# A nanobody interface with a DUF1858 domain-containing protein

The starting design is a nanobody (VHH) that meets its target with all three CDR loops and part of its framework. The target is a DUF1858 domain-containing protein from Desulfotignum phosphitoxidans DSM 13687, possibly a single domain of it.

Target sequence: MTEKTDIHIHPDMTILDVVSAHPDTIAVFKSFDEQAGECICCTSLFMTIRDVAKKYDFNLPQFLSTLEKAI

Starting nanobody: QVQLVESGGGLVQAGGSLRLSCAASESISNNYNVGWFRQAPGPEREFVATIIGSDGSTYYRNSVKGRFTISRDNAKNTVYLQMNNMKPEDTAVYYCAAGSASEKGHILENLYWGQGTQVTVSS

The two are predicted to dock like this:
Amino acid sequence: MTEKTDIHIHPDMTILDVVSAHPDTIAVFKSFDEQAGECICCTSLFMTIRDVAKKYDFNLPQFLSTLEKAI
Amino acid sequence: QVQLVESGGGLVQAGGSLRLSCAASESISNNYNVGWFRQAPGPEREFVATIIGSDGSTYYRNSVKGRFTISRDNAKNTVYLQMNNMKPEDTAVYYCAAGSASEKGHILENLYWGQGTQVTVSS
Repeated sequence: MTEKTDIHIHPDMTILDVVSAHPDTIAVFKSFDEQAGECICCTSLFMTIRDVAKKYDFNLPQFLSTLEKAI
Repeated sequence: QVQLVESGGGLVQAGGSLRLSCAASESISNNYNVGWFRQAPGPEREFVATIIGSDGSTYYRNSVKGRFTISRDNAKNTVYLQMNNMKPEDTAVYYCAAGSASEKGHILENLYWGQGTQVTVSS
């Protein structure tokens, strides 16, 4: 069972780190592409989650939570 | 198929500088995002810096901001990492990576890694 303190996705991980460890998160990034106006995984693969949220003006806690729910 | 070759690693004293090069076998300017990663004994591989192929914007791990600069020379198909004011914690094998900016959804299949260059910072 996953405990409350077992957080797998952290803001300083790159998109590469996230999708390599948890491929189901690719679909989550794709669901944000419309809001971003471009393919996030294509353009931002080596960017951290924190910098992606800043670039596209996402709510960072919500972005992390949505990613975490996919794993 | 892109081949990447890192160079410029070595031994440097704390406070010193080093410049790493990542030479690509073909054009990587606007078609590829390029990043530098590093791996020290013990810790997992960590992100250092990236330059975005489409607009040339740069992003850095917080611990290297103000000390490291990523840049590219499109004529030479080479990306550089200028490392200034180096610290012992910068000691690692440094890898460059190139990933296609394609929207085709094959992101991990168009990801290429160099073989790494050792950087050692002595106190």

Residues are numbered sequentially along each chain, not by an antibody scheme. All structures and effects on binding described here come from computation, and none has been measured.

Binder N33, F37, T50, A97 and L111 surround target F46, and N33 also hydrogen-bonds to the backbone of target C42. Binder F37, L111 and W113 cover target L16, while binder F47 rests on target T14 and T48. In CDR2, I52 meets target M47, and Y59 meets target M47 and D51. In CDR3, E103 lies against target C39 and C42, and I107 against target I26 and C41.

Each candidate carries one or two binder substitutions and is compared with the reference, the best design so far.

## The surface from target C39 to D51

The first candidate, E103G, removes the CDR3 side chain that lies against target C39 and C42. Predicted binding is essentially unchanged, and the reference stays. Glycine only grazes C42, so the glutamate's contacts appear to contribute little.

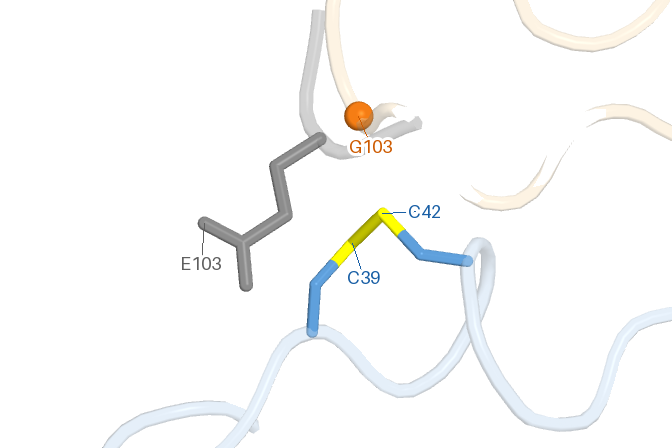
E103G beside target C39 and C42, with the old side chain gray, the new one orange and target residues blue, as in all close-ups. The close-ups each come from a single predicted structure, whose polar contacts are dashed; the discussion ignores those that don't recur across predictions.

G35F places an aromatic ring in CDR1, where glycine just reaches target F46. This candidate is predicted to bind much more weakly, and its placement on the target is uncertain. No new contacts can be trusted, but the glycine plausibly leaves room that F46 needs.

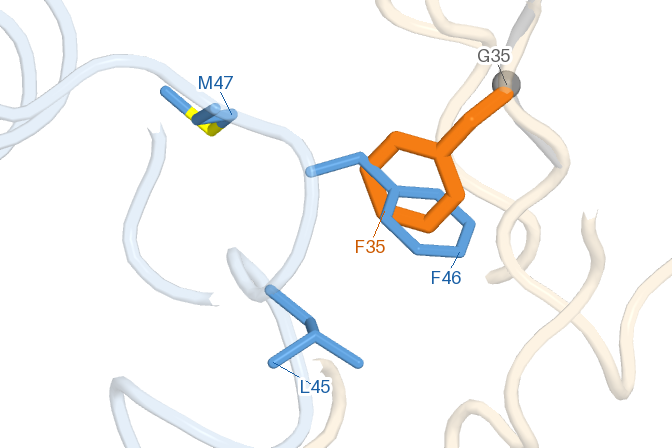
G35F laid onto the earlier design's pose, with target L45, F46 and M47.

E103K reverses the charge beside target C39 and C42. The candidate is predicted to bind about as tightly as the reference and is not kept. Lysine rests on C42 alone. Since glutamate, glycine and lysine fare alike, charge seems unimportant here.

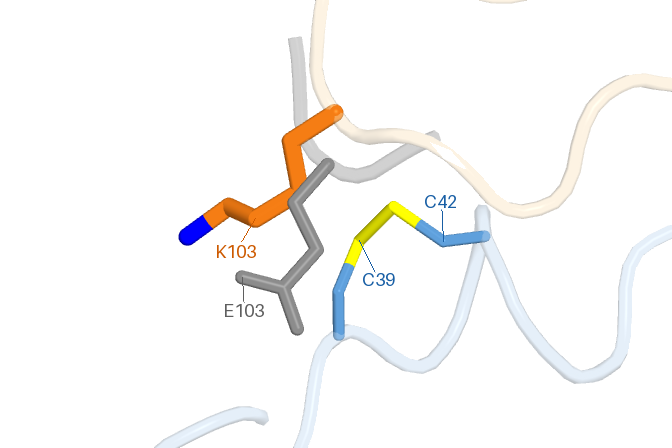
E103K with target C39 and C42.

Y59L+A98N changes the tyrosine lying on target M47 and D51, together with an alanine at the edge of target F46. Much weaker binding is predicted, and the complex cannot be modelled reliably. Losing the aromatic face or crowding a polar group near F46 could each be responsible.

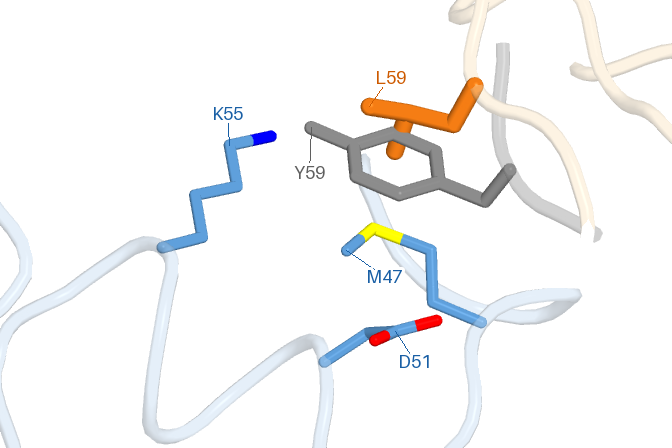
Y59L with target M47, D51 and K55.

## CDR2 and CDR3 around target L45

I52L+G99K reshapes a side chain resting on target M47 and lengthens a residue that scarcely reaches target F46. The pair is predicted to bind more tightly and becomes the reference. Binder K99 now lies along target L45 and F46, whereas L52 only brushes target T43, M47 and K55. Binder N33 exchanges its backbone partner from target C42 to T43, and binder L111 leaves target L16, lying on L45 and F46. The lysine's hydrocarbon stem may cover nonpolar surface that glycine left open, although neither substitution is tested alone.

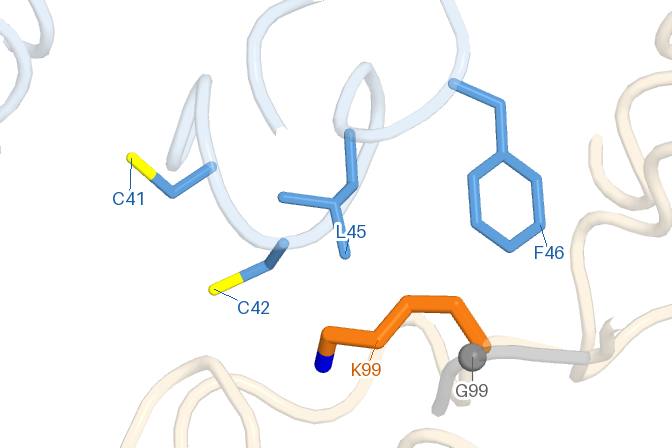
G99K with target C41, C42, L45 and F46.

A101I enlarges a CDR3 residue in slight contact with target C42. The prediction hardly moves, so alanine stays. Isoleucine makes the same glancing contact, suggesting that the extra bulk finds nothing to fill.

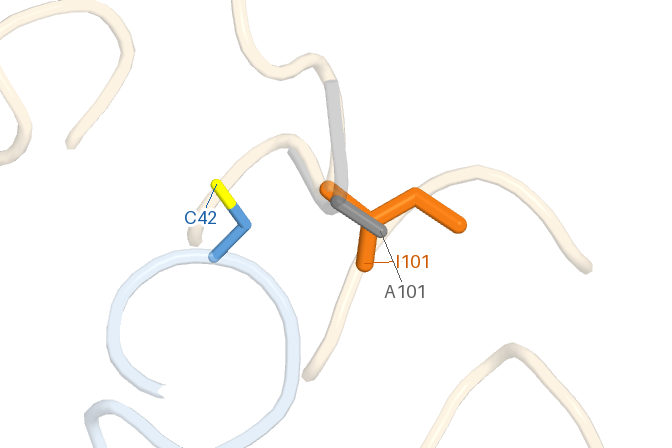
A101I beside target C42.

K99L+L111V alters two residues that both cover target L45 and F46. Predicted binding is comparable, and the reference is retained. L99 keeps both partners, while V111 keeps only F46. Binder I107 gains target L45, and binder E103 withdraws from target C39 and C42. A positive charge at position 99 thus looks dispensable, at least in this pairing.

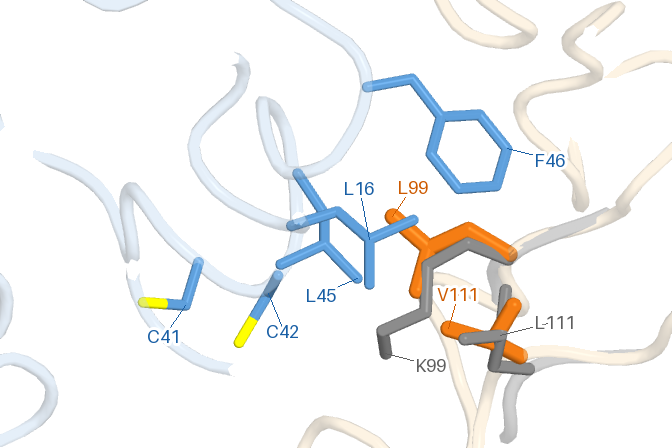
K99L+L111V with target L16, C41, C42, L45 and F46.

I107P puts proline in place of the isoleucine against target I26 and C41. This candidate is predicted to bind more tightly and is carried forward as the reference. Proline preserves both contacts, and neighbouring binder H106 now also reaches I26, while E103 loosens from target C39 and C42. Because proline restricts the backbone, it may hold CDR3 in a shape that suits this nonpolar patch.

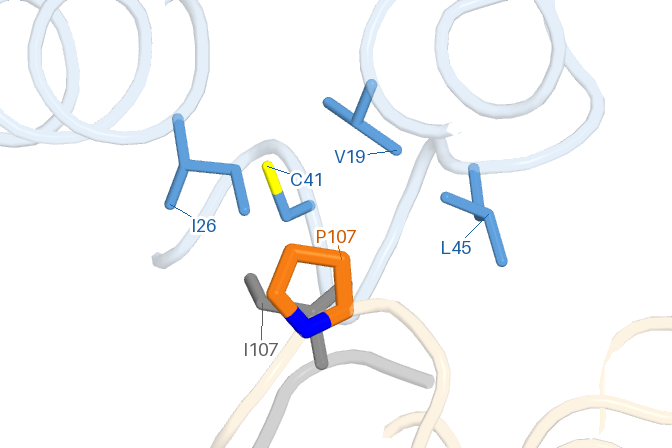
I107P with target V19, I26, C41 and L45.

## The surroundings of target F46 and M47

N33V+Y59W replaces the hydrogen-bonding partner of the target T43 backbone and enlarges the ring over target M47 and D51. No appreciable change in binding is predicted, and neither substitution is adopted. V33 lies against target F46, and W59 keeps the tyrosine's partners while extending to target K55. That lysine also meets binder L52 and forms a salt bridge with binder D55. These gains may simply offset the lost hydrogen bond.

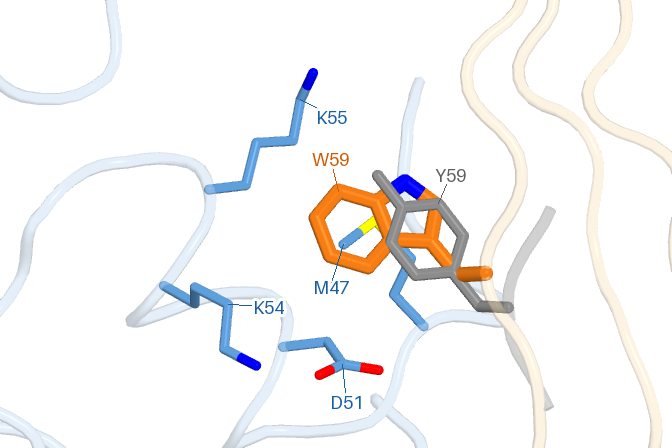
Y59W with target M47, D51, K54 and K55.

G35E+K99I changes the glycine bordering target F46 and the lysine along target L45 and F46. The candidate is predicted to bind far more weakly. E35 presses against F46 and hydrogen-bonds to its backbone, while I99 lies on target C42 and L45. The framework contacts rearrange: binder R45 and F47 meet target F46, binder F37 loses target L16, and F47 loses target T14. Binder N33 returns from target T43 to C42. Together with G35F, this suggests that bulk at position 35 displaces F46, though isoleucine may share the cost.

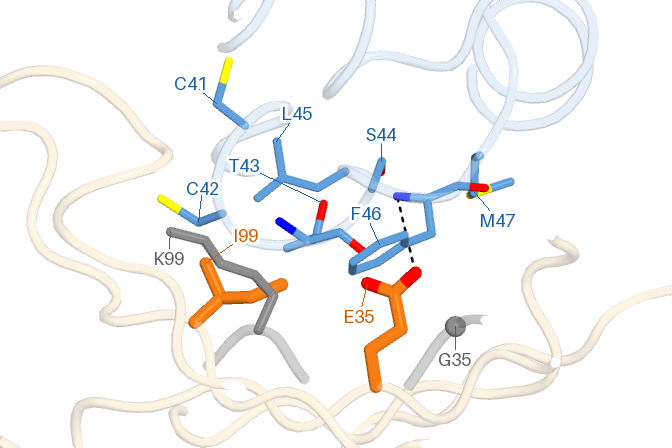
K99I+G35E with the target stretch from C41 to M47.

L52F+Y59R modifies the leucine skimming target T43, M47 and K55 and the tyrosine on target M47 and D51. Predicted binding is much weaker. F52 rests on M47, R59 forms a salt bridge with D51, and binder T50 hydrogen-bonds to the backbone of target F46. However, position 59 no longer covers M47, and binder F47 loses target T48. The new polar contacts apparently do not compensate for the altered packing.

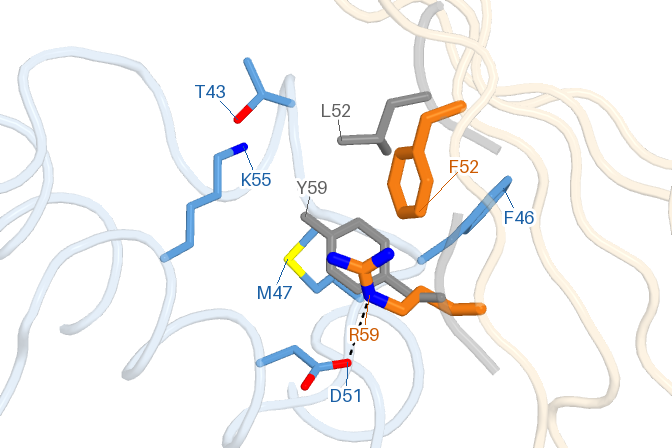
Y59R+L52F with target T43, F46, M47, D51 and K55.

A101I is now applied to the proline-containing reference, where the alanine lightly touches target C42 and T43. It is predicted to bind about equally well and is not retained. Isoleucine grazes only C42, again consistent with a peripheral position.

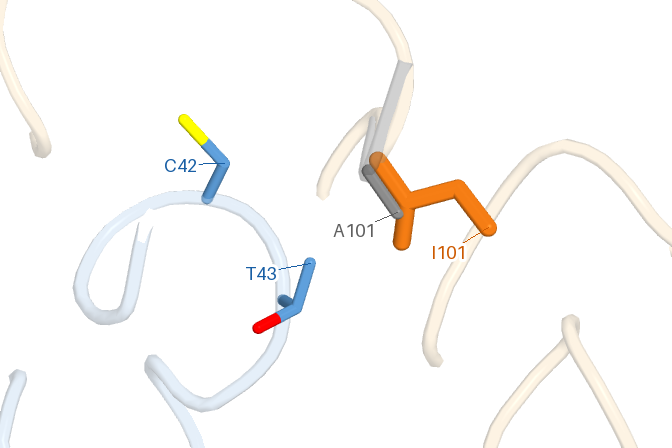
A101I with target C42 and T43.

A97Y puts a large ring at the base of CDR3, where alanine sits against target F46. The model predicts much weaker binding. Tyrosine still contacts F46, but the surroundings shift as they did with G35E+K99I. Binder R45 and F47 meet target F46, the contacts of binder F37 with target L16 and binder F47 with target T14 disappear, and binder N33 switches to target C42. The ring probably takes space that F46 needs, pushing the target out of register.

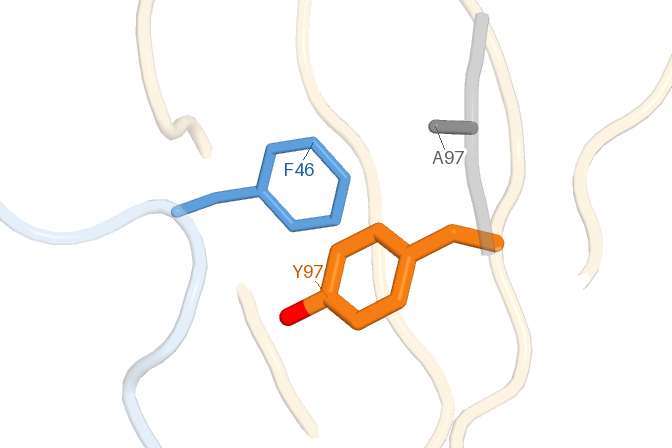
A97Y against target F46.

L52F+Y59L changes both CDR2 residues around target M47, the first in light contact and the second also lying on target D51. This pair is predicted to bind far more weakly. F52 meets M47, L59 keeps the tyrosine's partners, and binder T50 gains a hydrogen bond to the target F46 backbone. The contacts do not explain the loss. Both L52F and Y59L appear in other much weakened pairs, so either could be at fault.

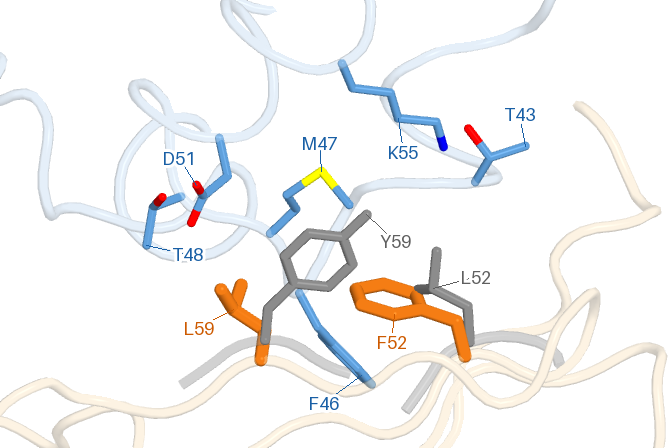
Y59L+L52F with target T43, F46, M47, T48, D51 and K55.

## CDR3 and its CDR1 neighbours

A101I+E103G combines substitutions at two residues that skim target C42, with A101 also near target T43. Predicted binding stays level, and the reference stands. Both new residues keep these slight contacts, and binder N33 gains target F46. This part of CDR3 seems to bear little of the interface.

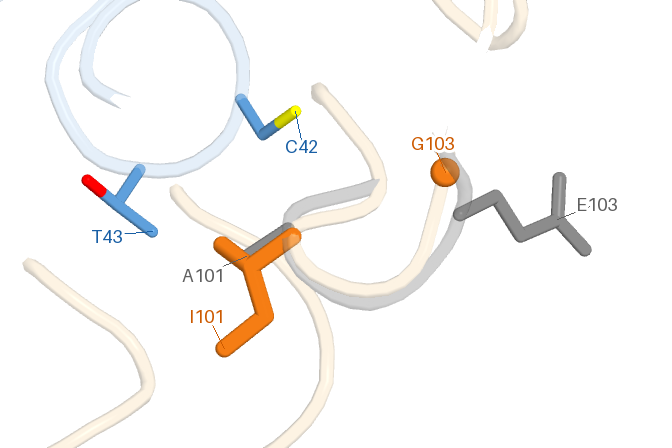
A101I+E103G with target C42 and T43.

L108I+L111D changes a leucine at the fringe of target L16, V19 and S20 and another covering target L45 and F46. The candidate is predicted to bind much more weakly, with no dependable arrangement of the two proteins. Aspartate would be costly to bury against nonpolar side chains, which may explain why this pair fares worse than the one containing valine at 111. L108I may also contribute.

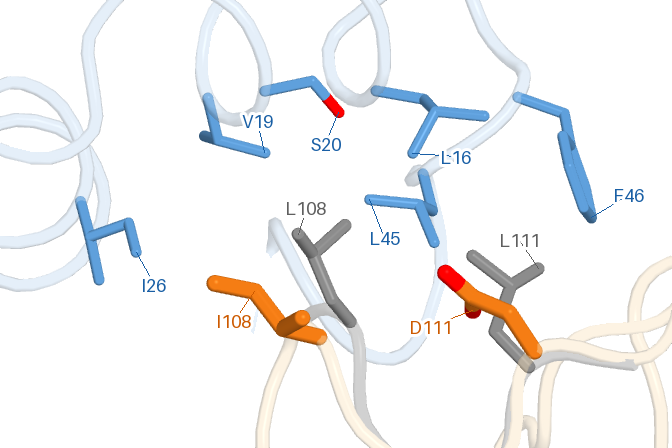
L111D+L108I with target L16, V19, S20, I26, L45 and F46.

N33D+K99E introduces acids at the asparagine bonded to the target T43 backbone and the lysine covering target L45 and F46. Far weaker binding is predicted. D33 loses the hydrogen bond and only brushes T43 and F46, while E99 keeps the lysine's partners. Binder L108 takes over target L45 from L111. Since pairs containing V33 or L99 are tolerated, negative charge beside this nonpolar surface is a likelier cause than loss of the original side chains.

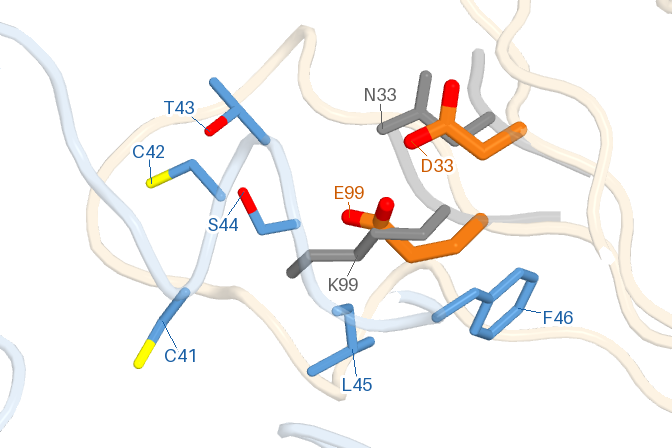
K99E+N33D with the target stretch from C41 to F46.

E103Y+L108I alters two lightly engaged residues, the first near target C42 and the second near target L16, V19 and S20. The pair is predicted to bind more weakly. Y103 still only grazes C42, and I108 no longer reaches V19, while binder N33 gains target F46 and binder K104 gains target C42. These small changes offer no clear explanation. Position 103 accepts glycine and lysine, which casts some suspicion on the branched isoleucine, but tyrosine is not tested alone.

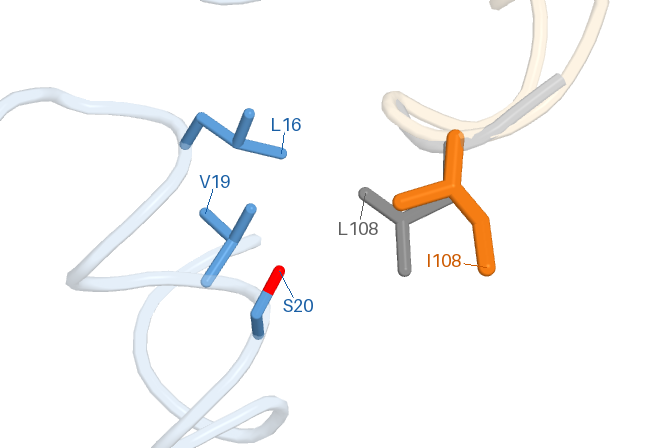
L108I with target L16, V19 and S20.

V34N+A97R replaces a valine marginally touching target F46 and the alanine directly against it. The candidate is predicted to bind much more weakly. N34 remains marginal and R97 contacts F46, but binder F37 loses target L16 and binder N33 bonds to target C42. The resemblance to A97Y points to crowding at position 97, although asparagine at a normally inward-facing position could also disturb the nanobody.

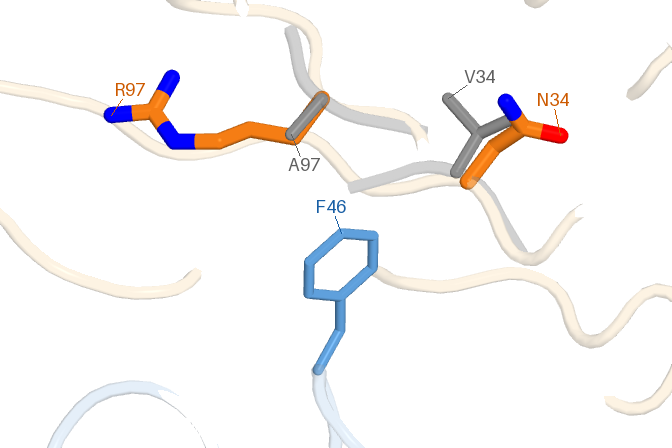
A97R+V34N beside target F46.

## The resulting complex

The best design carries I52L+G99K+I107P and is predicted to bind more tightly than the starting nanobody.

Final sequence: QVQLVESGGGLVQAGGSLRLSCAASESISNNYNVGWFRQAPGPEREFVATILGSDGSTYYRNSVKGRFTISRDNAKNTVYLQMNNMKPEDTAVYYCAAKSASEKGHPLENLYWGQGTQVTVSS

Its interface is modelled with confidence and includes a salt bridge between binder R45 and target D17.

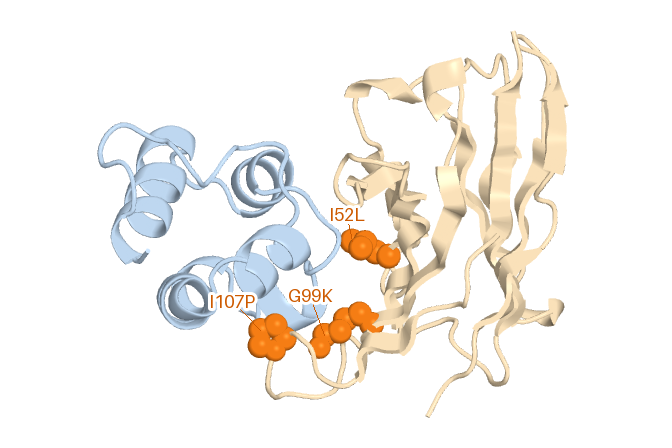
The whole final complex, with the target pale blue, the binder pale orange and side chains that differ from the start as orange spheres.

## What the target asks of a binder

The predictions favor a close-fitting, largely nonpolar pocket for target F46. Binder F37, T50, A97, K99 and L111 line it, and small residues at 35 and 97 appear to leave the necessary room. Positions 99 and 111 also cover target L45 and suit side chains with ample hydrocarbon: lysine or leucine at 99, and leucine or valine at 111, with the alternatives tested only together.

Around this pocket, the favored design keeps aromatic framework residues, with F37 and W113 on target L16 and F47 on target T14 and T48. Proline is preferred to isoleucine at 107, against target I26 and C41. Over target M47 and D51, the predictions favor an aromatic residue at 59 with leucine at 52, and they give no reason to replace L108. Position 101 tolerates isoleucine, 103 tolerates glycine or lysine, and the N33 hydrogen bond appears replaceable.

The changes to avoid are bulk at 35 or 97 and, on the less certain evidence of paired substitutions, acids at 33, 99 or 111 and phenylalanine at 52 with a non-aromatic residue at 59. New hydrogen bonds and salt bridges appear even in much weakened candidates, so the predictions favor preserving the fit around target F46 and L16 over adding polar contacts.